# A helical minibinder against a mycobacterial PAS domain protein

The binder covers a largely hydrophobic surface of a PAS domain-containing protein from Mycobacteriaceae, spanning a short helix, adjoining loops and neighboring strands. It is 68 residues long and meets this surface with two helices.

Target: MQSIPNVREPGIERRRQPPPTPRDYLQQLPAIVLLNRLPTPTLAVGLDGELIYVNPAFAAMLGYPDANTLTGQPLSRLMAGLAHLPGHDCVTALRAAAGTVAEWCHVDGYHVRTVVSKALLTRVTDPLLLVTLIDVTDVLWSSKS

Starting binder: HKKETIEEILEKHLKKLDKTNKEQREKLEEIDRKGGKNSPKERVKVLVVFRALRMKIIKEFMEKADQN

Predicted starting complex, target first:
Amino acid sequence: MQSIPNVREPGIERRRQPPPTPRDYLQQLPAIVLLNRLPTPTLAVGLDGELIYVNPAFAAMLGYPDANTLTGQPLSRLMAGLAHLPGHDCVTALRAAAGTVAEWCHVDGYHVRTVVSKALLTRVTDPLLLVTLIDVTDVLWSSKS
Amino acid sequence: HKKETIEEILEKHLKKLDKTNKEQREKLEEIDRKGGKNSPKERVKVLVVFRALRMKIIKEFMEKADQN
């Protein structure tokens, strides 16, 4: 909360709100309704490496019945190869994976392989990384035959 | 006369999104029905196309929402 109130009029109760958290920023976007409807797995990660949003398609891809169980988890719990990295390095790794294959840990213990998109929010002030995934696990296995 | 509300813009883009989701589902079902060793690769081609279409819908919505 801002410490300096608006002194123009007594009926104006507007105060400077603190900057929104990355989660609040995402929830304020009207586009969140569209993201929930995508059949494409979608996730948002705060710049500290915490999952702040996943859509239903992402949860289903990894076998979770409820997307809410994933929010608050570190990205490194779900994306393979990030163990022992600080959270900000995990975000850098996900961003760098754009156009390449990343592996994700399914709740049943196997890996799902996906191509990672470029970031959907590209302004330097955006407080999160938002990407979509395409599951290519079946293609990679069938190409071995 | 009256400018579209954010809710009206959102509803239009939800309809576009739902249509693309249905078309994607139909194409994937056809691939699965025919089967064959190339079905996984054919599925990914469909997913890539429809991801691009859906991202365009979202981008257009965000641009119109910013102008509102």
């Amino acid at each position: 909360m801002q410490s300096i109130p608006n002194v123009r009029e007594p009926g104006i109760e507007r105060r400077r709100q603190p900057p929104p958290t990355p989660r609040d920023y995402l929830q304020q976007l009207p586009a969140i309704v569209l993201l929930n409807r995508l059949p494409t797995p979608t996730l948002a990660v705060g710049l500290d490496g915490e999952l702040i949003y996943v859509n239903p398609a992402f949860a289903a891809m990894l076998g979770y019945p409820d997307a809410n169980t994933l929010t608050g988890q570190p990205l490194s719990r779900l994306m393979a190869g990030l163990a022992h990295l600080p959270g900000h390095d995990c975000v850098t790794a996900l961003r760098a994976a754009a156009g390449t294959v990343a592996e994700w840990c399914h709740v049943d213990g196997y890996h799902v392989r996906t191509v990672v998109s470029k970031a959907l929010l590209t302004r330097v002030t955006d407080p999160l990384l938002l990407v979509t995934l395409i599951d290519v696990t079946d293609v990679l296995w069938s190409s071995k035959s | 006369h009256k400018k579209e509300t954010i809710e009206e813009i959102l509803e239009k883009h939800l309809k576009k999104l739902d249509k693309t989701n249905k078309e994607q589902r139909e194409k994937l079902e056809e691939i699965d029905r025919k089967g064959g060793k190339n079905s996984p690769k054919e599925r990914v081609k469909v997913l890539v196309v429809f991801r691009a279409l859906r991202m365009k819908i979202i981008k257009e919505f965000m641009e119109k929402a910013d102008q509102n």

All structures and binding effects described here are predicted by computation, not measured. Each round mutates the baseline, the best binder so far.

## Round 1

What follows from mutating both Phe61 and Met62 to Tyr in helix 2?

Prediction: The variant underperforms in silico. Tyr61 keeps target Pro30, Ala31 and Leu34, and Tyr62 adds target Leu29, but binder Ile58 loses target Leu34. Hydroxyls may suit this nonpolar patch poorly.

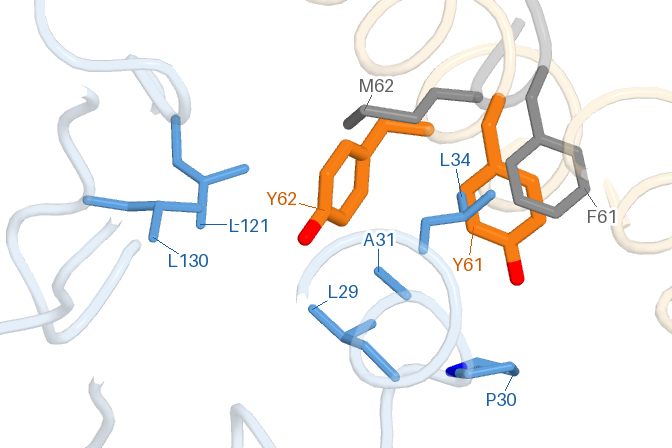
Phe61 and Met62 to Tyr near target Pro30, Ala31, Leu34 and Leu121, with old side chains gray, new ones orange and target residues blue. In every panel, a dashed line is a polar contact in that particular model; the text follows the consensus of the predictions, so the two can differ.

## Round 2

How does Leu47 to Tyr, in helix 2, fare?

Prediction: It underperforms. Leu47 rests against target Ile134, whereas the variant cannot be placed reliably. The larger ring may not fit.

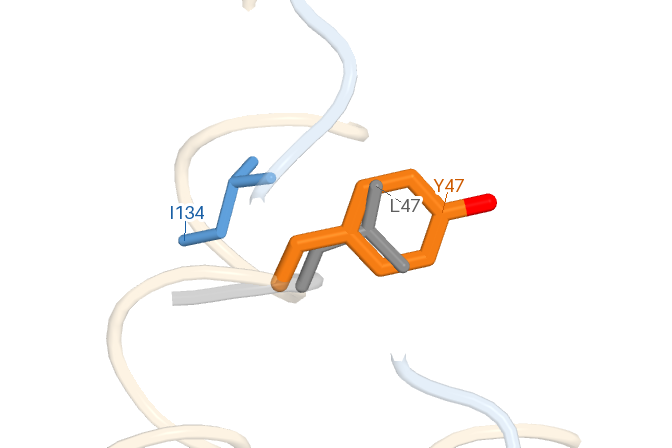
Leu47 to Tyr beside target Ile134.

## Round 3

What about Val44 to Gln with Arg51 to Pro?

Prediction: The pair underperforms, and its placement is uncertain. Val44 covers target Val136 and Val139, while Arg51 hydrogen-bonds to target Thr132. Proline could disrupt helix 2, though neither mutation is tested alone.

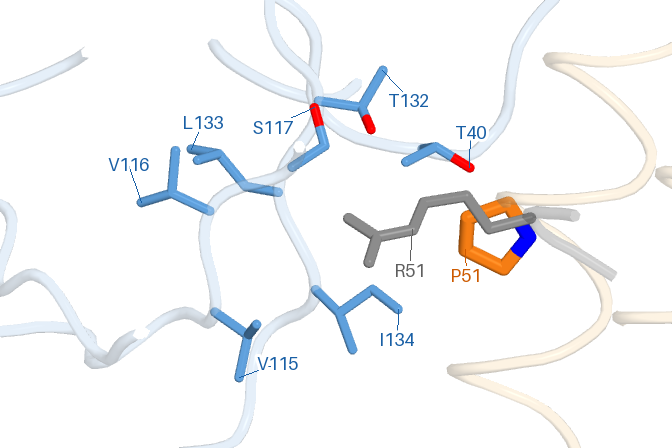
Arg51 to Pro, overlaid on the earlier pose, near target Thr40, Thr132 and Ile134.

## Round 4

How do Gln24 to Tyr and Phe61 to Ile fare together?

Prediction: They underperform badly, with no dependable binding mode. Gln24 only grazes target Pro39, while Phe61 covers target Pro30, Ala31 and Leu34, so losing its ring is a plausible cause.

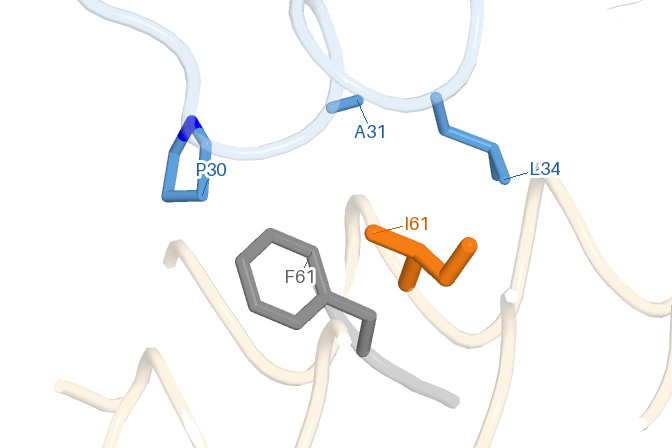
Phe61 to Ile beside target Pro30, Ala31 and Leu34.

## Round 5

What happens with Leu17 to Gln and Leu47 to Asp?

Prediction: The design falls far behind in silico, and its position is unresolved. Leu17 lies against target Leu34, Arg37 and Leu38, and Leu47 against target Ile134. Polar replacements probably weaken hydrophobic packing on both helices.

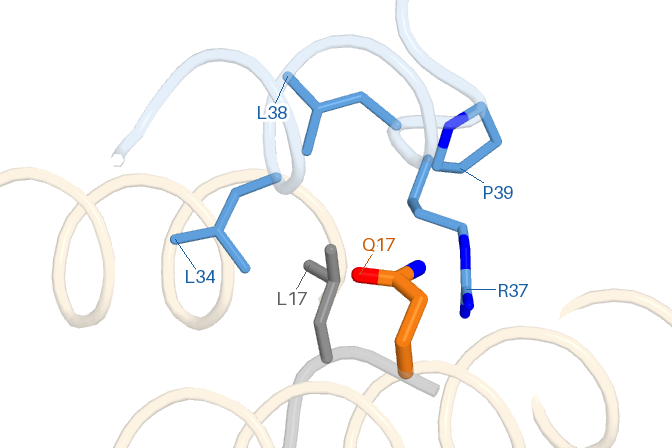
Leu17 to Gln, overlaid on the earlier pose, near target Leu34, Arg37 and Leu38.

## Round 6

What is the effect of Val48 to Thr with Ile58 to Val?

Prediction: This pair outperforms the baseline and is carried forward. Thr48, shaped like valine, still meets target Ile134. The shorter Val58 keeps target Leu34 but loses Leu38. These contacts do not explain the gain.

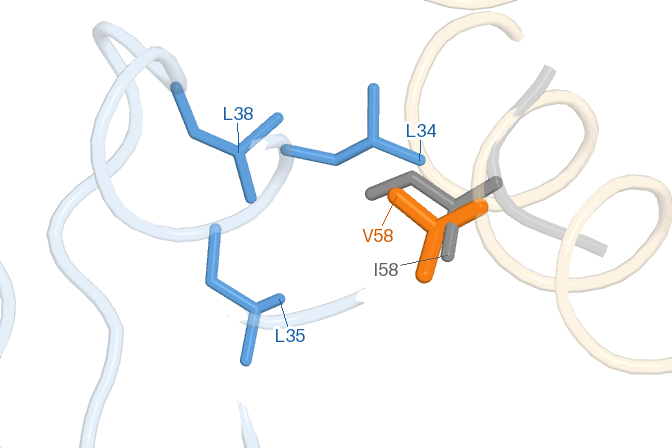
Ile58 to Val near target Leu34, Leu35 and Leu38.

## Round 7

How do Asn21 to Ser, Gln24 to Glu and Met62 to Ile combine?

Prediction: The trio outperforms in silico, and all three stay. Ser21 gives up a hydrogen bond to the target Arg37 backbone, and Glu24 remains peripheral. Ile62 keeps target Ala31 and Leu121, while binder Val58 gains target Leu38. Snugger packing may help, but no single mutation can be credited.

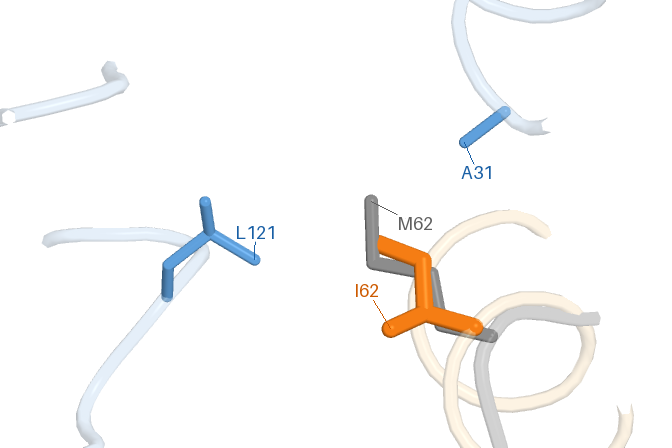
Met62 to Ile beside target Ala31 and Leu121.

## Round 8

What comes of Leu10 to Lys with Asp18 to Leu in helix 1?

Prediction: The result underperforms. Lys10 largely loses leucine's packing against target Val33 and Leu34, and Leu18 cannot form aspartate's salt bridge with target Arg37. Either loss could matter.

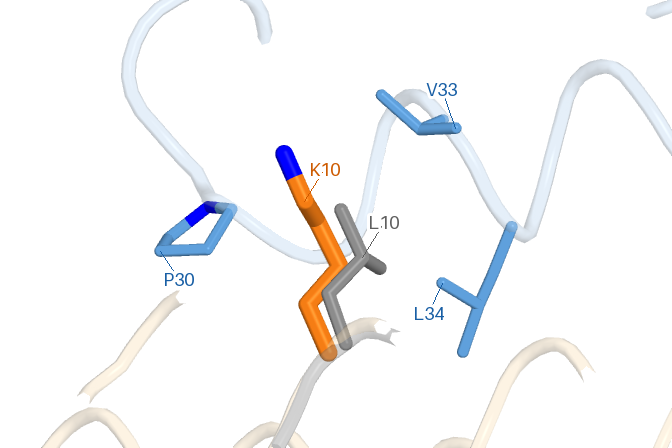
Leu10 to Lys near target Pro30, Val33 and Leu34.

## Round 9

What does Lys59 to Asp do in helix 2?

Prediction: It underperforms by a wide margin. Lysine's long aliphatic stem lies on target Leu120, which aspartate scarcely reaches, and binder Thr48 loses target Ile134. Reduced reach, reversed charge or both may be responsible.

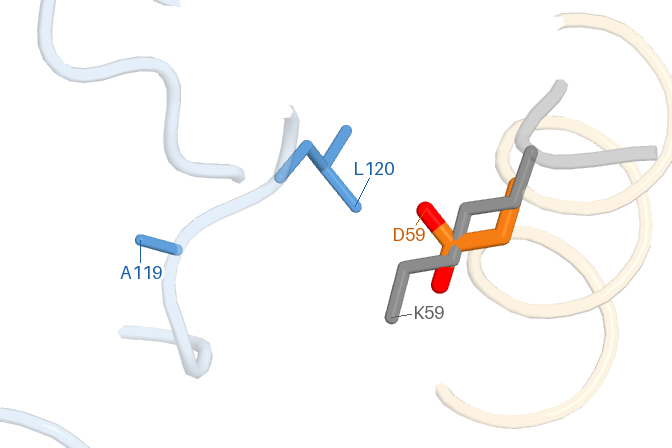
Lys59 to Asp beside target Ala119 and Leu120.

## Round 10

How does Arg51 to Gln fare?

Prediction: In silico, it underperforms heavily. Gln51 still hydrogen-bonds to target Thr132, but loses arginine's packing on target Thr40 and its bond to the target Val115 backbone. Bonding to Thr132 is evidently not sufficient.

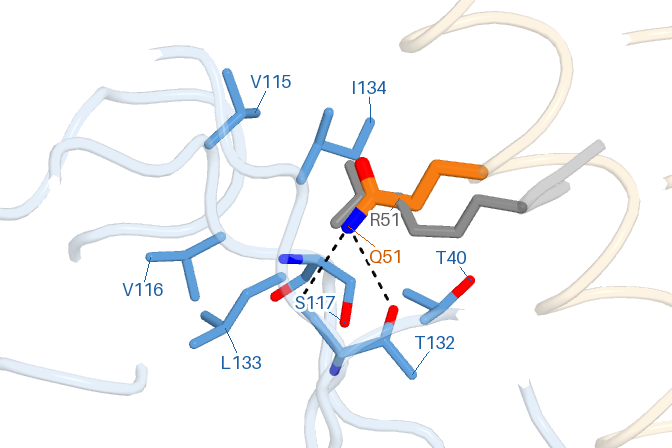
Arg51 to Gln among target Thr40, Val115, Thr132 and Ile134.

## Round 11

What about Leu14 to Thr with Phe61 to Trp?

Prediction: The baseline outperforms this variant. Thr14 keeps target Arg37 but abandons Val33 and Leu34. Trp61 gains a hydrogen bond to the target Pro30 backbone while losing Ala31. The bond apparently cannot offset the lost packing.

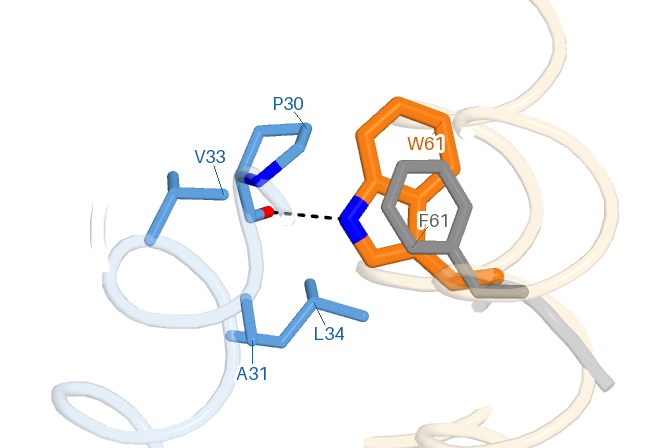
Phe61 to Trp beside target Pro30, Ala31 and Leu34.

## Round 12

What follows from Arg51 to Ala with Lys59 to Glu?

Prediction: They underperform severely. Ala51 touches only target Thr40 and forms no hydrogen bonds. Glu59 still reaches target Leu120 but reverses the charge, so either mutation could contribute.

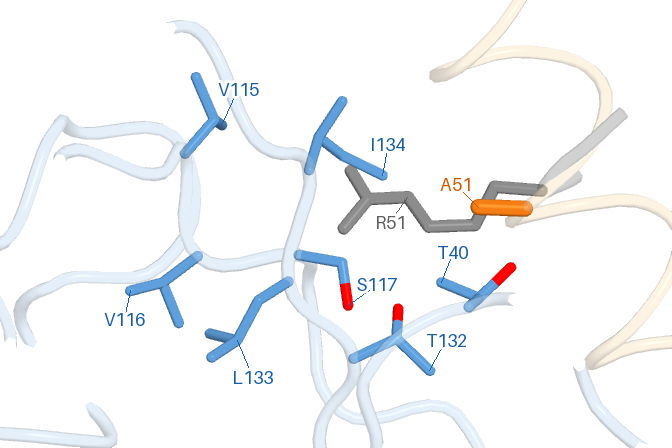
Arg51 to Ala near target Thr40, Ser117 and Thr132.

## Round 13

How do Pro40 to Tyr and Arg51 to Met perform?

Prediction: The combination lands far below the baseline in silico. Tyr40, in helix 2, keeps target Val139 but trades Asp138 for Ser143. Met51 contacts target Ser117, Thr132 and Ile134 without arginine's hydrogen bonds, possibly leaving polar groups unsatisfied.

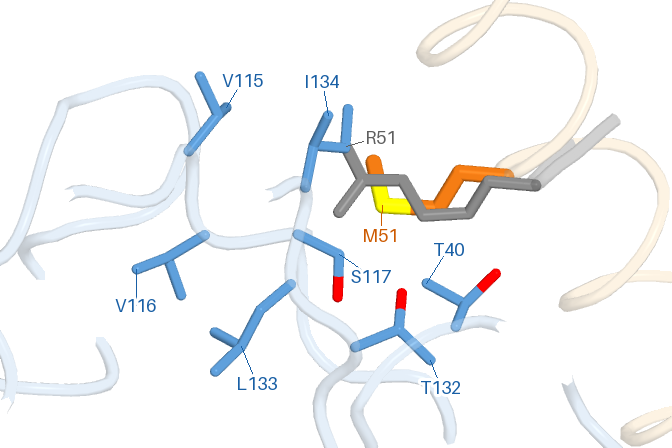
Arg51 to Met near target Ser117, Thr132 and Ile134.

## Round 14

What does Arg51 to Asp do?

Prediction: It outperforms the baseline and is kept. Asp51 hydrogen-bonds to target Thr132 and touches Thr40 and Ile134, while binder Met55 gains target Leu38 and Thr132. A short carboxylate may accept the threonine's hydrogen bond well and leave room for Met55. Other contacts disappear, however, and glutamine also bonds to Thr132, so the explanation is tentative.

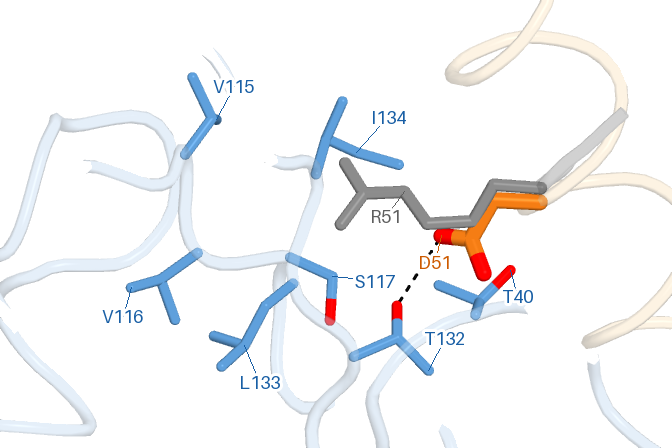
Arg51 to Asp among target Thr40, Thr132 and Ile134.

## Round 15

What is the effect of Ser21 to Asn with Arg54 to Ser?

Prediction: The pair outperforms in silico and becomes the baseline. Asn21 restores the bond to the target Arg37 backbone and packs against Pro39, and binder Leu17 gains target Arg37. Ser54 surrenders arginine's bond to target Thr40 and most of its packing on Leu38 and Pro39. Helix 1's gains may outweigh that loss.

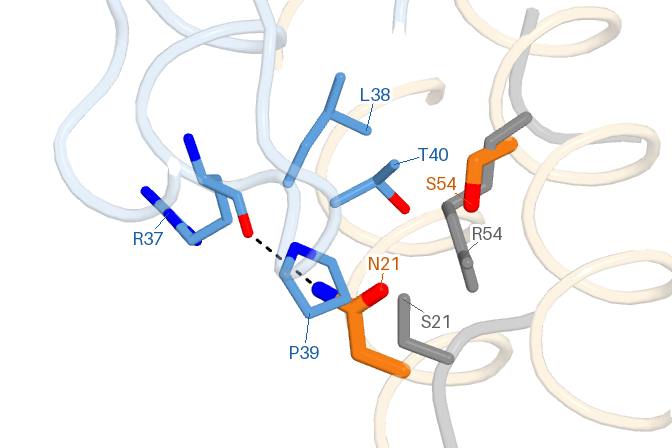
Arg54 to Ser and Ser21 to Asn around target Arg37, Leu38, Pro39 and Thr40.

## Round 16

How do Val44 to Leu, Asp51 to Met and Phe61 to Tyr fare?

Prediction: Together they underperform. Leu44 shifts from target Val136 to Val139, and Met51 exchanges the bond to target Thr132 for packing. Tyr61 bonds to the target Leu29 backbone but loses Ala31. The cost cannot be assigned to one mutation.

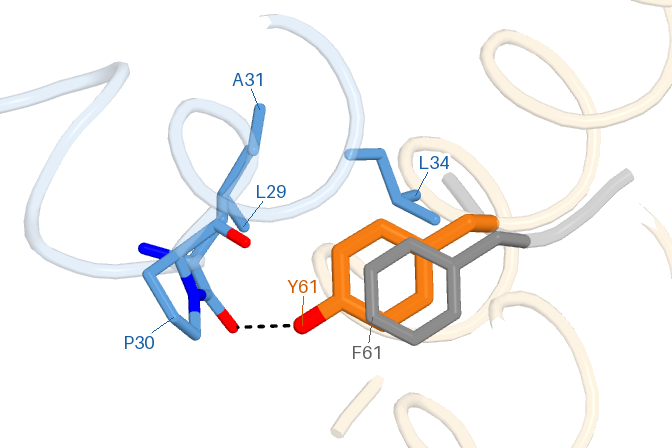
Phe61 to Tyr near target Leu29, Pro30, Ala31 and Leu34.

## Round 17

What happens with Glu29 to Ala and Asp51 to Ala?

Prediction: This variant underperforms in silico. Binder position 29, in helix 1, has no stable target contact either way. Ala51 touches target Thr40 but cannot bond to Thr132, the likelier source of the decline.

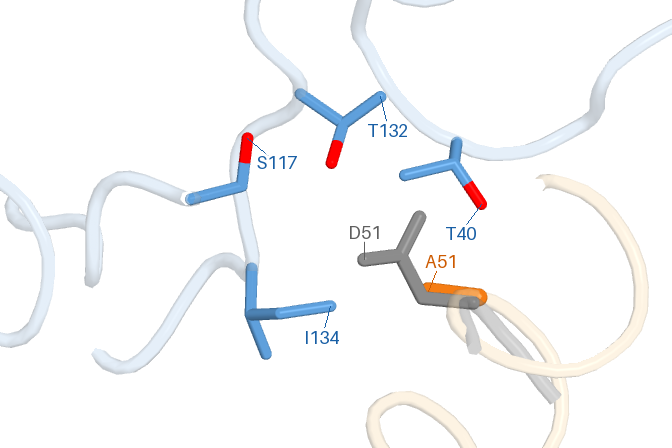
Asp51 to Ala near target Thr40 and Thr132.

## The resulting design

The round 15 design is the best overall, far outperforming the start in silico with a confidently predicted interface. It carries Gln24 to Glu, Val48 to Thr, Arg51 to Asp, Arg54 to Ser, Ile58 to Val and Met62 to Ile.

Final binder: HKKETIEEILEKHLKKLDKTNKEEREKLEEIDRKGGKNSPKERVKVLTVFDALSMKIVKEFIEKADQN

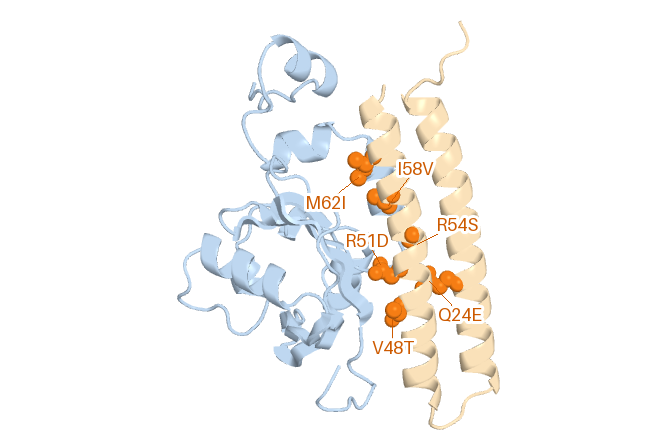
The final complex, with the target pale blue, the binder pale orange and side chains that differ from the start as orange spheres.

## What this target wants

The predictions favor hydrophobic coverage of the target's Pro30 to Leu38 stretch by binder Leu10, Leu14, Leu17, Val58, Phe61 and Ile62. At its edge, binder Asp18 pairs with the target Arg37 side chain and Asn21 with its backbone.

Along helix 2, they favor modestly sized Val44, Leu47 and Thr48 against target Val136 and Ile134, with Met55 and Lys59 reaching target Leu120. Position 51 does best as Asp, bonded to target Thr132, while position 54 can be small. Binder Asp66 also forms a salt bridge with target Arg123, though it is never varied.

The clearest mutations to avoid are Leu47 to Tyr, Arg51 to Gln and Lys59 to Asp. Polar replacements for the interface leucines, and any replacement tried for Phe61, also appear unfavorable, although that evidence comes only from combined mutations.